How does an antibody grip a helical surface crowded with charged side chains? That is the problem posed by this site on a phage terminase small subunit of the P27 family. Its lysines, arginines and glutamates have tips that need water or a polar partner, and hydrocarbon stems against which nonpolar groups can rest. All structures and changes in binding described here come from computation, with nothing measured at the bench.

The target sequence is: MDKGLNERKPPTHLKKVGKDTWIRIWSVLEGEGKADINDPIVVEAIAFSYQMFREMAANVKKEGLTMEYTNKAGATNLTKHTLIPEIPKYLQQIRQYLGELGLTGASRKKLQEELTGDSDDDYDNF

The starting antibody Fv is: VH: QITLKESGPTLVKPTQTLTLTCTVSGFSLANSDMNWIRQPPGKALEWLGVITSLNVKFYNAAFMSRLTITKDNSKNQVVLTMNNMDPVDTATYYCARGPGRGIYWPFAYWGQGTLVTVSS VL: DIQMTQSPSSLSASVGDRVTITCKASQDIFLFLAWYQQKPGKAPKLLIYDADYRFTGVPDRFSGSGYGTDFTFTISSLQPEDIATYFCQQHNINPLTFGQGTKLEIK

Modelled complex:
Amino acid sequence: MDKGLNERKPPTHLKKVGKDTWIRIWSVLEGEGKADINDPIVVEAIAFSYQMFREMAANVKKEGLTMEYTNKAGATNLTKHTLIPEIPKYLQQIRQYLGELGLTGASRKKLQEELTGDSDDDYDNF
Amino acid sequence: QITLKESGPTLVKPTQTLTLTCTVSGFSLANSDMNWIRQPPGKALEWLGVITSLNVKFYNAAFMSRLTITKDNSKNQVVLTMNNMDPVDTATYYCARGPGRGIYWPFAYWGQGTLVTVSS
Amino acid sequence: DIQMTQSPSSLSASVGDRVTITCKASQDIFLFLAWYQQKPGKAPKLLIYDADYRFTGVPDRFSGSGYGTDFTFTISSLQPEDIATYFCQQHNINPLTFGQGTKLEIK
């Protein structure tokens, strides 16, 4: 844990991944001298969104991209997993709120790639 | 070609400070998350900590009071410092990185490791 | 911390045999489990992550499965070069933690 965060504690409703993400974002903000000018709710929203994204992606991988749906007549059909439309929403929320933190372009790009997998540049060596 | 190599002393006396350097090539250290892991002889691997591309550090709580990880992007070096060494800290020490950016990846690329013996 | 428990601790098998190793997490890690091969004096080699995803260049006789707390690693047809110790590792939360290993020998 970064020593600069002694007086900030992660929200208790976040799970471990969310808490670590919250700490990571505040540590970057502290390192750029921008912690005092940012809304804590924005940082919490990013951390929560990333936590949800990881869990949803794991669930979709386990269950597959389709799932069964049985209508009132008893007929069973395949449909898209109910979480597929939700995953892009959380990723877009992460991108939007990262843009609001006022980080340098380099820091924003690095955090965005870490949390969403997006890259504006070549990330070739991975 | 991605390479990682640990260097530093192989023998340390109890109470002394260990400093190990991981020198990397074939990738951008500025864009990578770098880990230190150790393996005591005949025992399981132990994750020590990570330094992220943005210099955020996470340490295993079991070692946090004695452990510092730093890096110098211009020298392609990540440095582990561990204070107050004890014979139980005898282990092979590795630096490692994942297949992608992030701190929850497994470790795809490892250094060869360096055995550090702590004895009188 | 999440404890990772492997079974068995050691195992002897013949070339061509199907080998199965299990790993149990002390709490839910979803699919975030990796498997490594380690030969004496060498660094671990990543074989599988995300429970069942084979890393680049890993032969298809190596496979993994599982979700939640119970995971399985399989070598479908054992080869002489597969003599090693195999470890699981959870990559869900920090601290990242490893199983104690399974030593695999040829009869």

Numbering runs sequentially along each chain. Antibody residues are marked heavy or light, and all others belong to the target. Each variant is made from the running best, initially the starting design, and compared with it.

What does light N94->T do in CDR-L3?

It is predicted to improve binding. The asparagine makes a backbone hydrogen bond to target K16. Threonine keeps that bond and adds side-chain hydrogen bonds to K16 and D20, while elsewhere heavy R101 stops resting against target E114. The hydroxyl, close to the backbone, seems better placed for this charged pair than the longer amide. The change joins the running best.

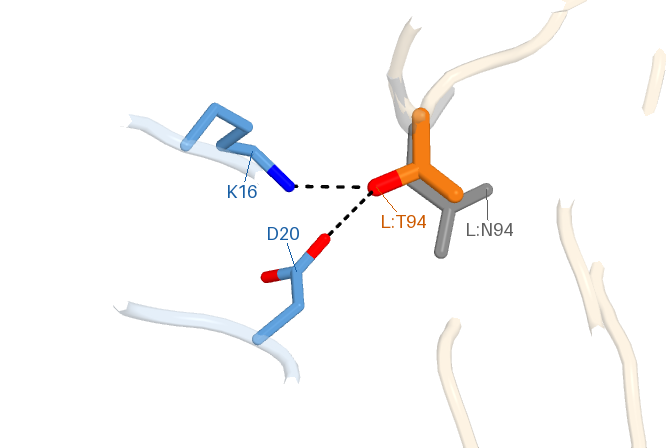
Light N94->T beside target K16 and D20, with the old side chain in gray, the new one in orange and the target residues in blue. Throughout, dashed lines are the polar contacts of just the one model drawn; the text follows the consensus of the predictions, so the two can differ.

How do heavy D33->Y and heavy Y104->N fare together?

The calculation strongly disfavors the pair. Heavy D33, in CDR-H1, lies near the like charge of target E114, while heavy Y104, in CDR-H3, lies against V17 and R54 and hydrogen bonds to D20. The variant cannot be placed reliably on the target, so its contacts are unknown. Losing the ring may outweigh any relief of repulsion, but the effects of the two changes cannot be separated.

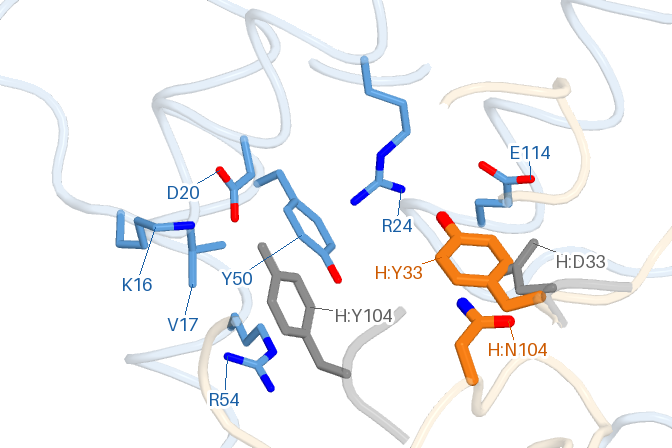
Heavy D33->Y and Y104->N, overlaid on the earlier pose, with target residues including V17, D20, R54 and E114.

What about heavy Y104->L by itself?

This is predicted to impair binding severely, and no dependable binding geometry emerges. Leucine is hydrophobic, but it lacks both the flat ring that meets target V17 and R54 and the hydroxyl that can reach D20. Nonpolar character alone appears insufficient here.

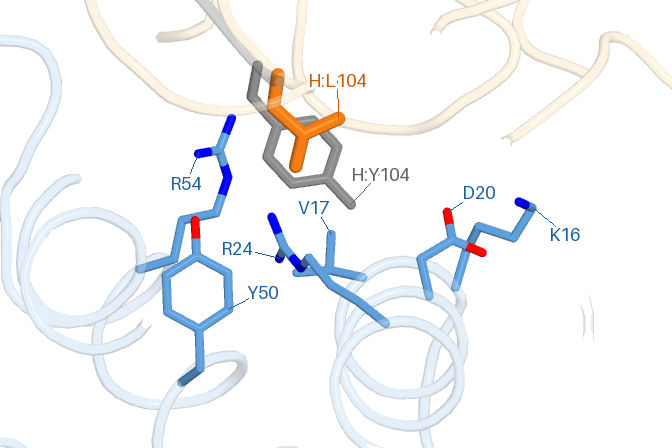
Heavy Y104->L among target K16, V17, D20, R24, Y50 and R54.

What happens when heavy Y104->F is paired with light I93->L?

The variant is heavily disfavored by the calculation, and its placement is uncertain. Phenylalanine keeps the ring but cannot hydrogen bond to target D20, while leucine moves the branch point of a CDR-L3 side chain that leans on K16. A need for the tyrosine hydroxyl would fit all three replacements of heavy Y104, although the light chain change may contribute here.

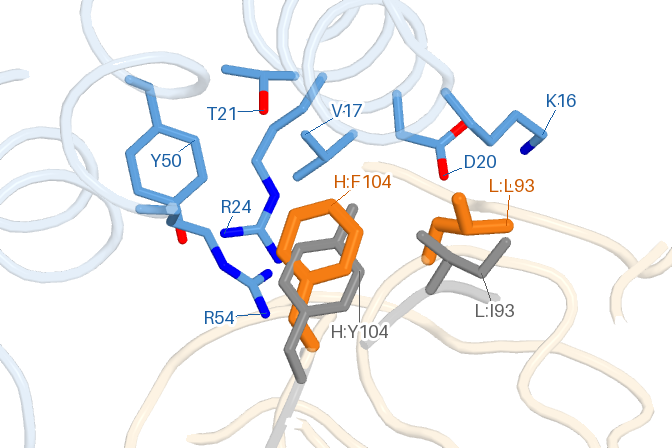
Heavy Y104->F and light I93->L, with target residues including K16, V17, D20 and R54.

How does heavy A30->K in CDR-H1 compare?

Predicted binding is essentially unchanged. Alanine and lysine both make a backbone hydrogen bond to target K110, and the longer side chain adds no contact. A position that works through its backbone can plausibly accept quite different side chains. The running best keeps alanine.

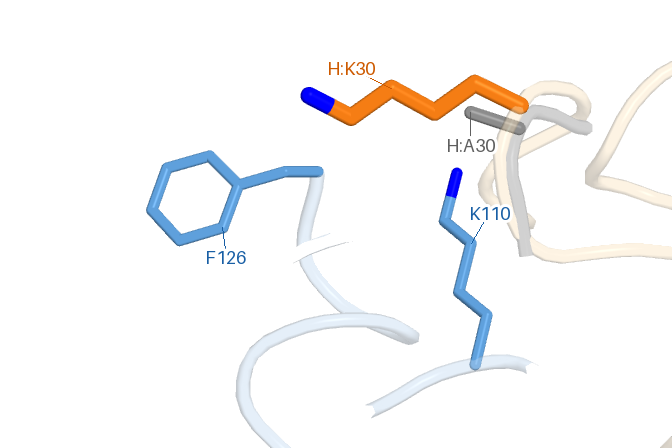
Heavy A30->K with target K110 and F126.

What follows from light L31->I in CDR-L1?

A large loss of binding is predicted. Leucine sits against target A58 and K61, whereas the isoleucine variant has no trustworthy modelled position. The two residues are equal in size and similarly hydrophobic, so shape is the likely issue: branching next to the backbone may crowd the loop or spoil the fit over the small alanine.

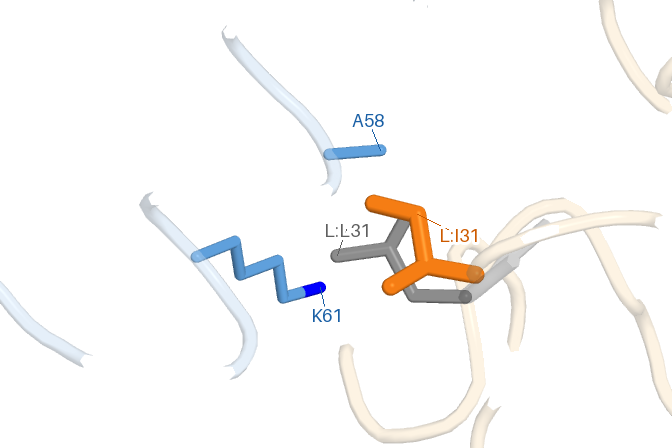
Light L31->I next to target A58 and K61.

What is the effect of heavy F58->R in CDR-H2?

The calculation disfavors it by a wide margin. Phenylalanine covers target D20, I23 and R24. Arginine could in principle pair with D20, but the prediction settles on no clear arrangement. It probably makes a poorer cover for I23, and it would bring positive charge close to R24.

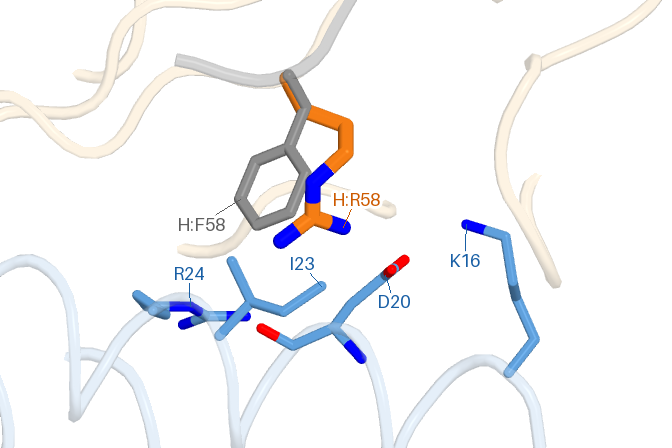
Heavy F58->R, overlaid on the earlier pose, with target K16, D20, I23 and R24.

How does light L31->D fare?

It is predicted to impair binding greatly. Target K61 might seem to invite an acid, yet the leucine's contacts with A58 and K61 give way to a complex too uncertain to read. Together with the isoleucine result, this suggests that the spot needs a nonpolar side chain of a particular shape. Light D52 also already supplies K61 with a salt bridge.

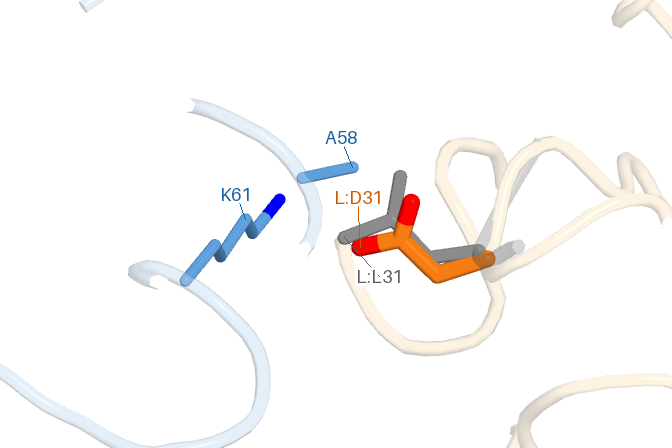
Light L31->D, overlaid on the earlier pose, beside target A58 and K61.

What do light F30->L and light I93->E do in combination?

They are favored by the calculation. In CDR-L1, leucine touches target E55 and A58, just as phenylalanine does in the running best. In CDR-L3, glutamate lies along K16, as isoleucine does. Since the partners stay the same, the contacts do not explain the gain. The acid may complement the lysine's charge, though no salt bridge appears, or the smaller leucine may fit more easily. Neither can be credited alone, and both pass into the running best.

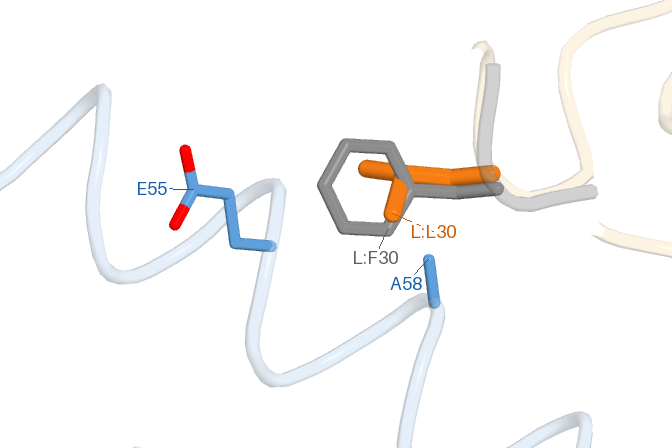
Light F30->L against target E55 and A58.

How does heavy F58->R behave on this updated background?

Again it is predicted to impair binding sharply. The ring over target D20, I23 and R24 is gone, and no reliable interface takes shape. The light chain changes evidently do not make up for losing that broad nonpolar face.

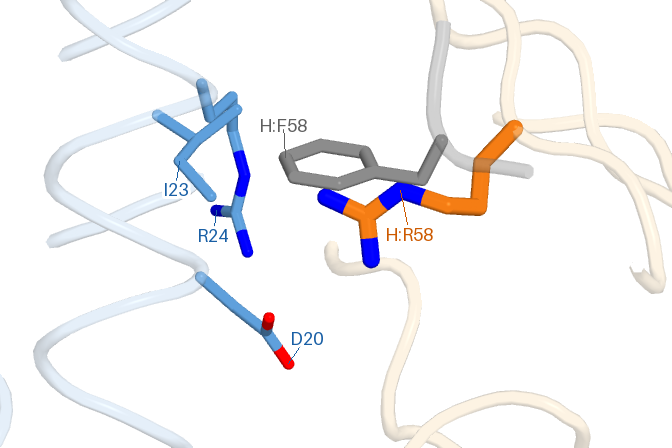
Heavy F58->R with target D20, I23 and R24.

What comes of combining heavy V56->L with heavy G100->L?

The calculation strongly disfavors this variant and leaves its position unresolved. Heavy V56, in CDR-H2, nestles against target R24 and S27, where a longer leucine may not fit. Heavy G100 has no consistent target contact, but glycine may permit a CDR-H3 shape that leucine resists. Either change, or both, could be responsible.

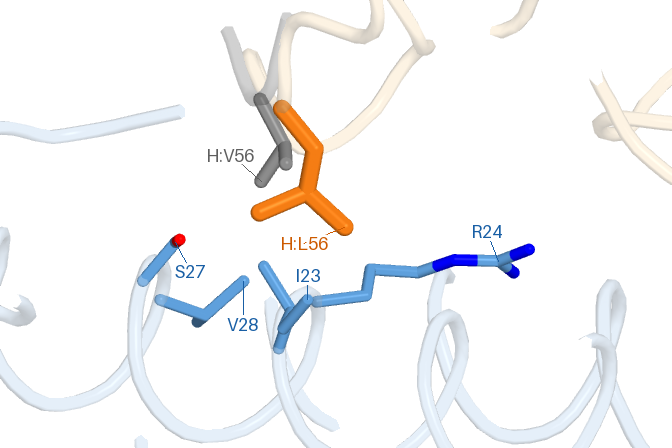
Heavy V56->L, overlaid on the earlier pose, with target I23, R24, S27 and V28.

And heavy S32->F in CDR-H1?

Predicted binding falls steeply. The serine has no persistent target contact in the running best, and the variant yields no credible pose, so the contacts offer no explanation. One possibility is that a bulky ring crowds the neighboring antibody loops or the target's nearby C-terminal tail.

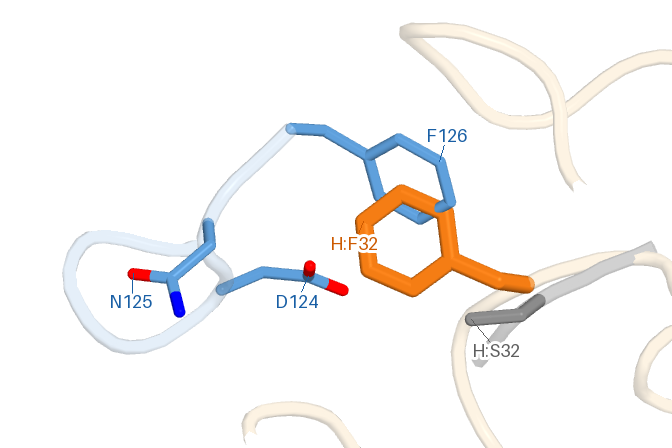
Heavy S32->F, overlaid on the earlier pose, near target D124, N125 and F126.

What does light Y53->T do in CDR-L2?

The change is predicted to improve binding. Tyrosine makes no lasting contact with the target, whereas threonine hydrogen bonds to K61, the lysine already held by light L31 and light D52. The shorter side chain probably puts its hydroxyl where the lysine's tip can reach it. Threonine is carried forward in the running best.

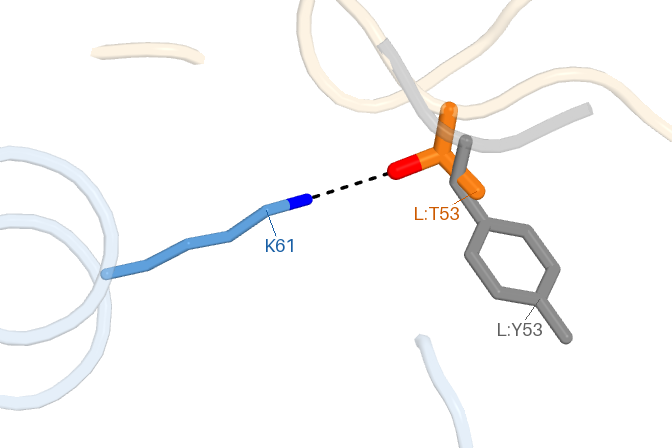
Light Y53->T beside target K61.

Where does light T94->L leave the design?

The calculation has no real preference. Leucine retains the backbone hydrogen bond to target K16 but gives up threonine's side-chain bonds to K16 and D20, and heavy Y104 loses its bond to D20 as well. The contacts do not account for the even result. Leucine may compensate in some other way, so threonine's earlier advantage over asparagine need not come from hydrogen bonds alone. Threonine stays.

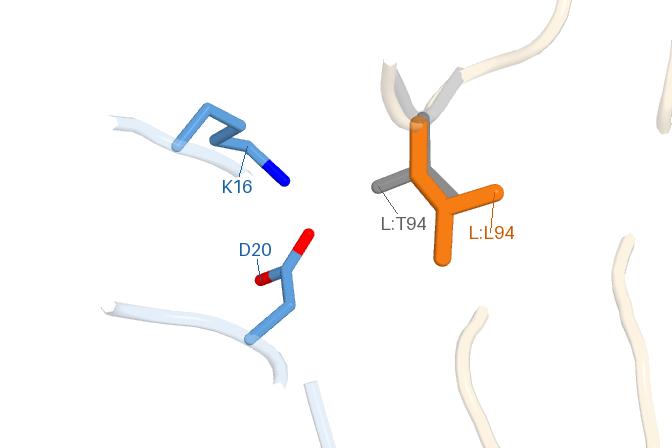
Light T94->L with target K16 and D20.

What happens with heavy V56->I?

It is strongly disfavored by the calculation. The antibody shifts on the target, and isoleucine only grazes E100 instead of meeting R24 and S27 as valine does. Heavy L54 loses its packing against S107, heavy R101 its packing against E113, and light T94 its backbone bond to K16. There may be no room for even one extra carbon, which would also fit the variant carrying leucine here.

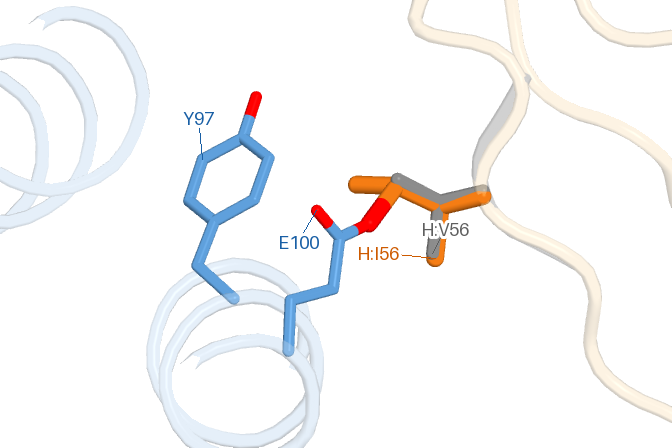
Heavy V56->I, with the earlier antibody overlaid on the new pose, near target Y97 and E100.

How does heavy P99->V in CDR-H3 compare?

Binding is predicted to stay about the same. Proline rests against target F126, while valine only brushes Y123 and D124. These residues lie in the target's terminal loop, which may be adaptable enough to accept either small nonpolar side chain. The running best retains proline.

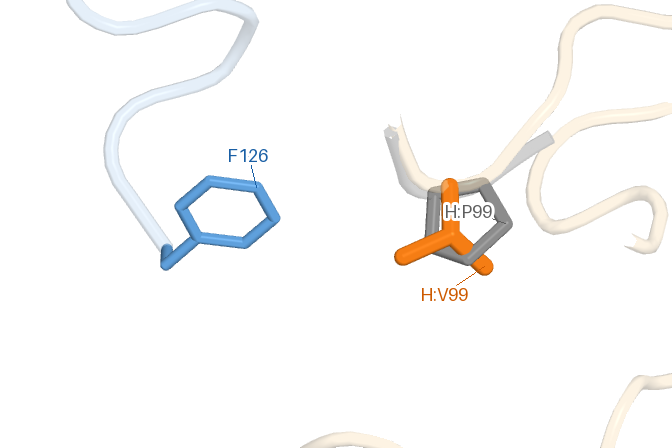
Heavy P99->V near target F126.

What is the effect of heavy G26->H in CDR-H1?

It is neither favored nor disfavored. Glycine makes only glancing contact with target N125, and histidine finds no regular partner, as might be expected at the rim of the interface. Elsewhere heavy R101 gains a salt bridge to target D121, without any net predicted benefit. The change is not kept.

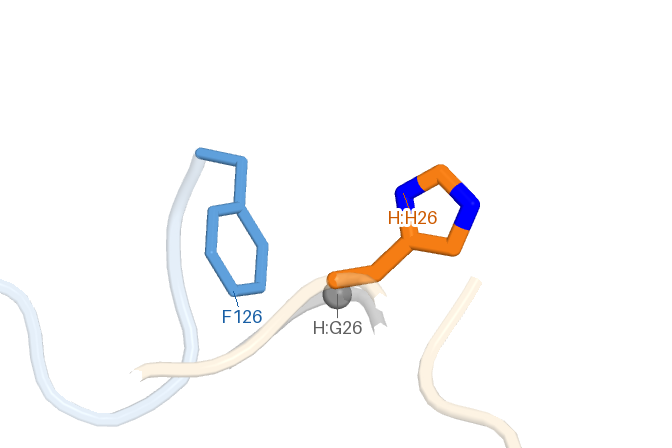
Heavy G26->H with target F126.

Which design comes out best overall?

It is the one carrying light F30->L, light Y53->T, light I93->E and light N94->T, with the heavy chain unchanged. The calculation favors it far above the starting design, although its modelled interface is only moderately certain.

Its sequence is: VH: QITLKESGPTLVKPTQTLTLTCTVSGFSLANSDMNWIRQPPGKALEWLGVITSLNVKFYNAAFMSRLTITKDNSKNQVVLTMNNMDPVDTATYYCARGPGRGIYWPFAYWGQGTLVTVSS VL: DIQMTQSPSSLSASVGDRVTITCKASQDILLFLAWYQQKPGKAPKLLIYDADTRFTGVPDRFSGSGYGTDFTFTISSLQPEDIATYFCQQHNETPLTFGQGTKLEIK

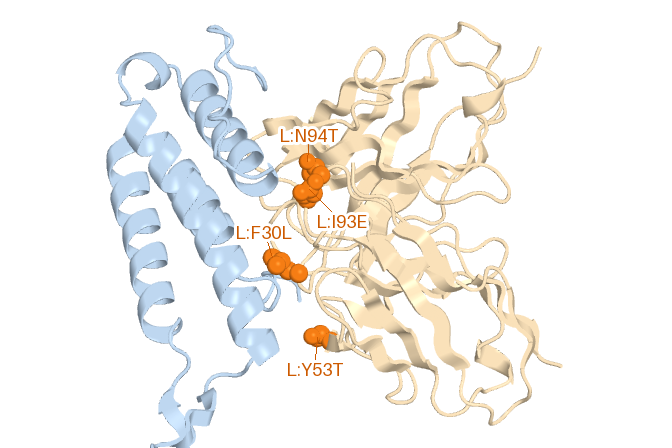
The whole final complex, with the target in pale blue, the antibody in pale orange and the side chains that differ from the start as orange spheres.

What, then, does this target want from a binder?

The predictions favor closely fitted aromatic and aliphatic side chains against its helices: tyrosine at heavy 104 to meet V17, Y50 and R54 and bond to D20, phenylalanine at heavy 58 over D20, I23 and R24, a compact valine at heavy 56, and leucine at light 31 against A58 and K61. Heavy L54, heavy R101 and light F32 also carry the modelled interface, though no variant tests them.

Around that core, the predictions favor a short hydroxyl side chain at light 53 for target K61, threonine or leucine over asparagine at light 94, and leucine at light 30 together with glutamate at light 93. Heavy 26, 30 and 99 tolerate the changes tried but gain nothing. The calculation argues against trading fitted packing for charge at heavy 58 or light 31, replacing the tyrosine at heavy 104, and adding bulk at heavy 32 or 56. Even a swap as mild as leucine or valine to isoleucine can carry a large predicted cost on this surface.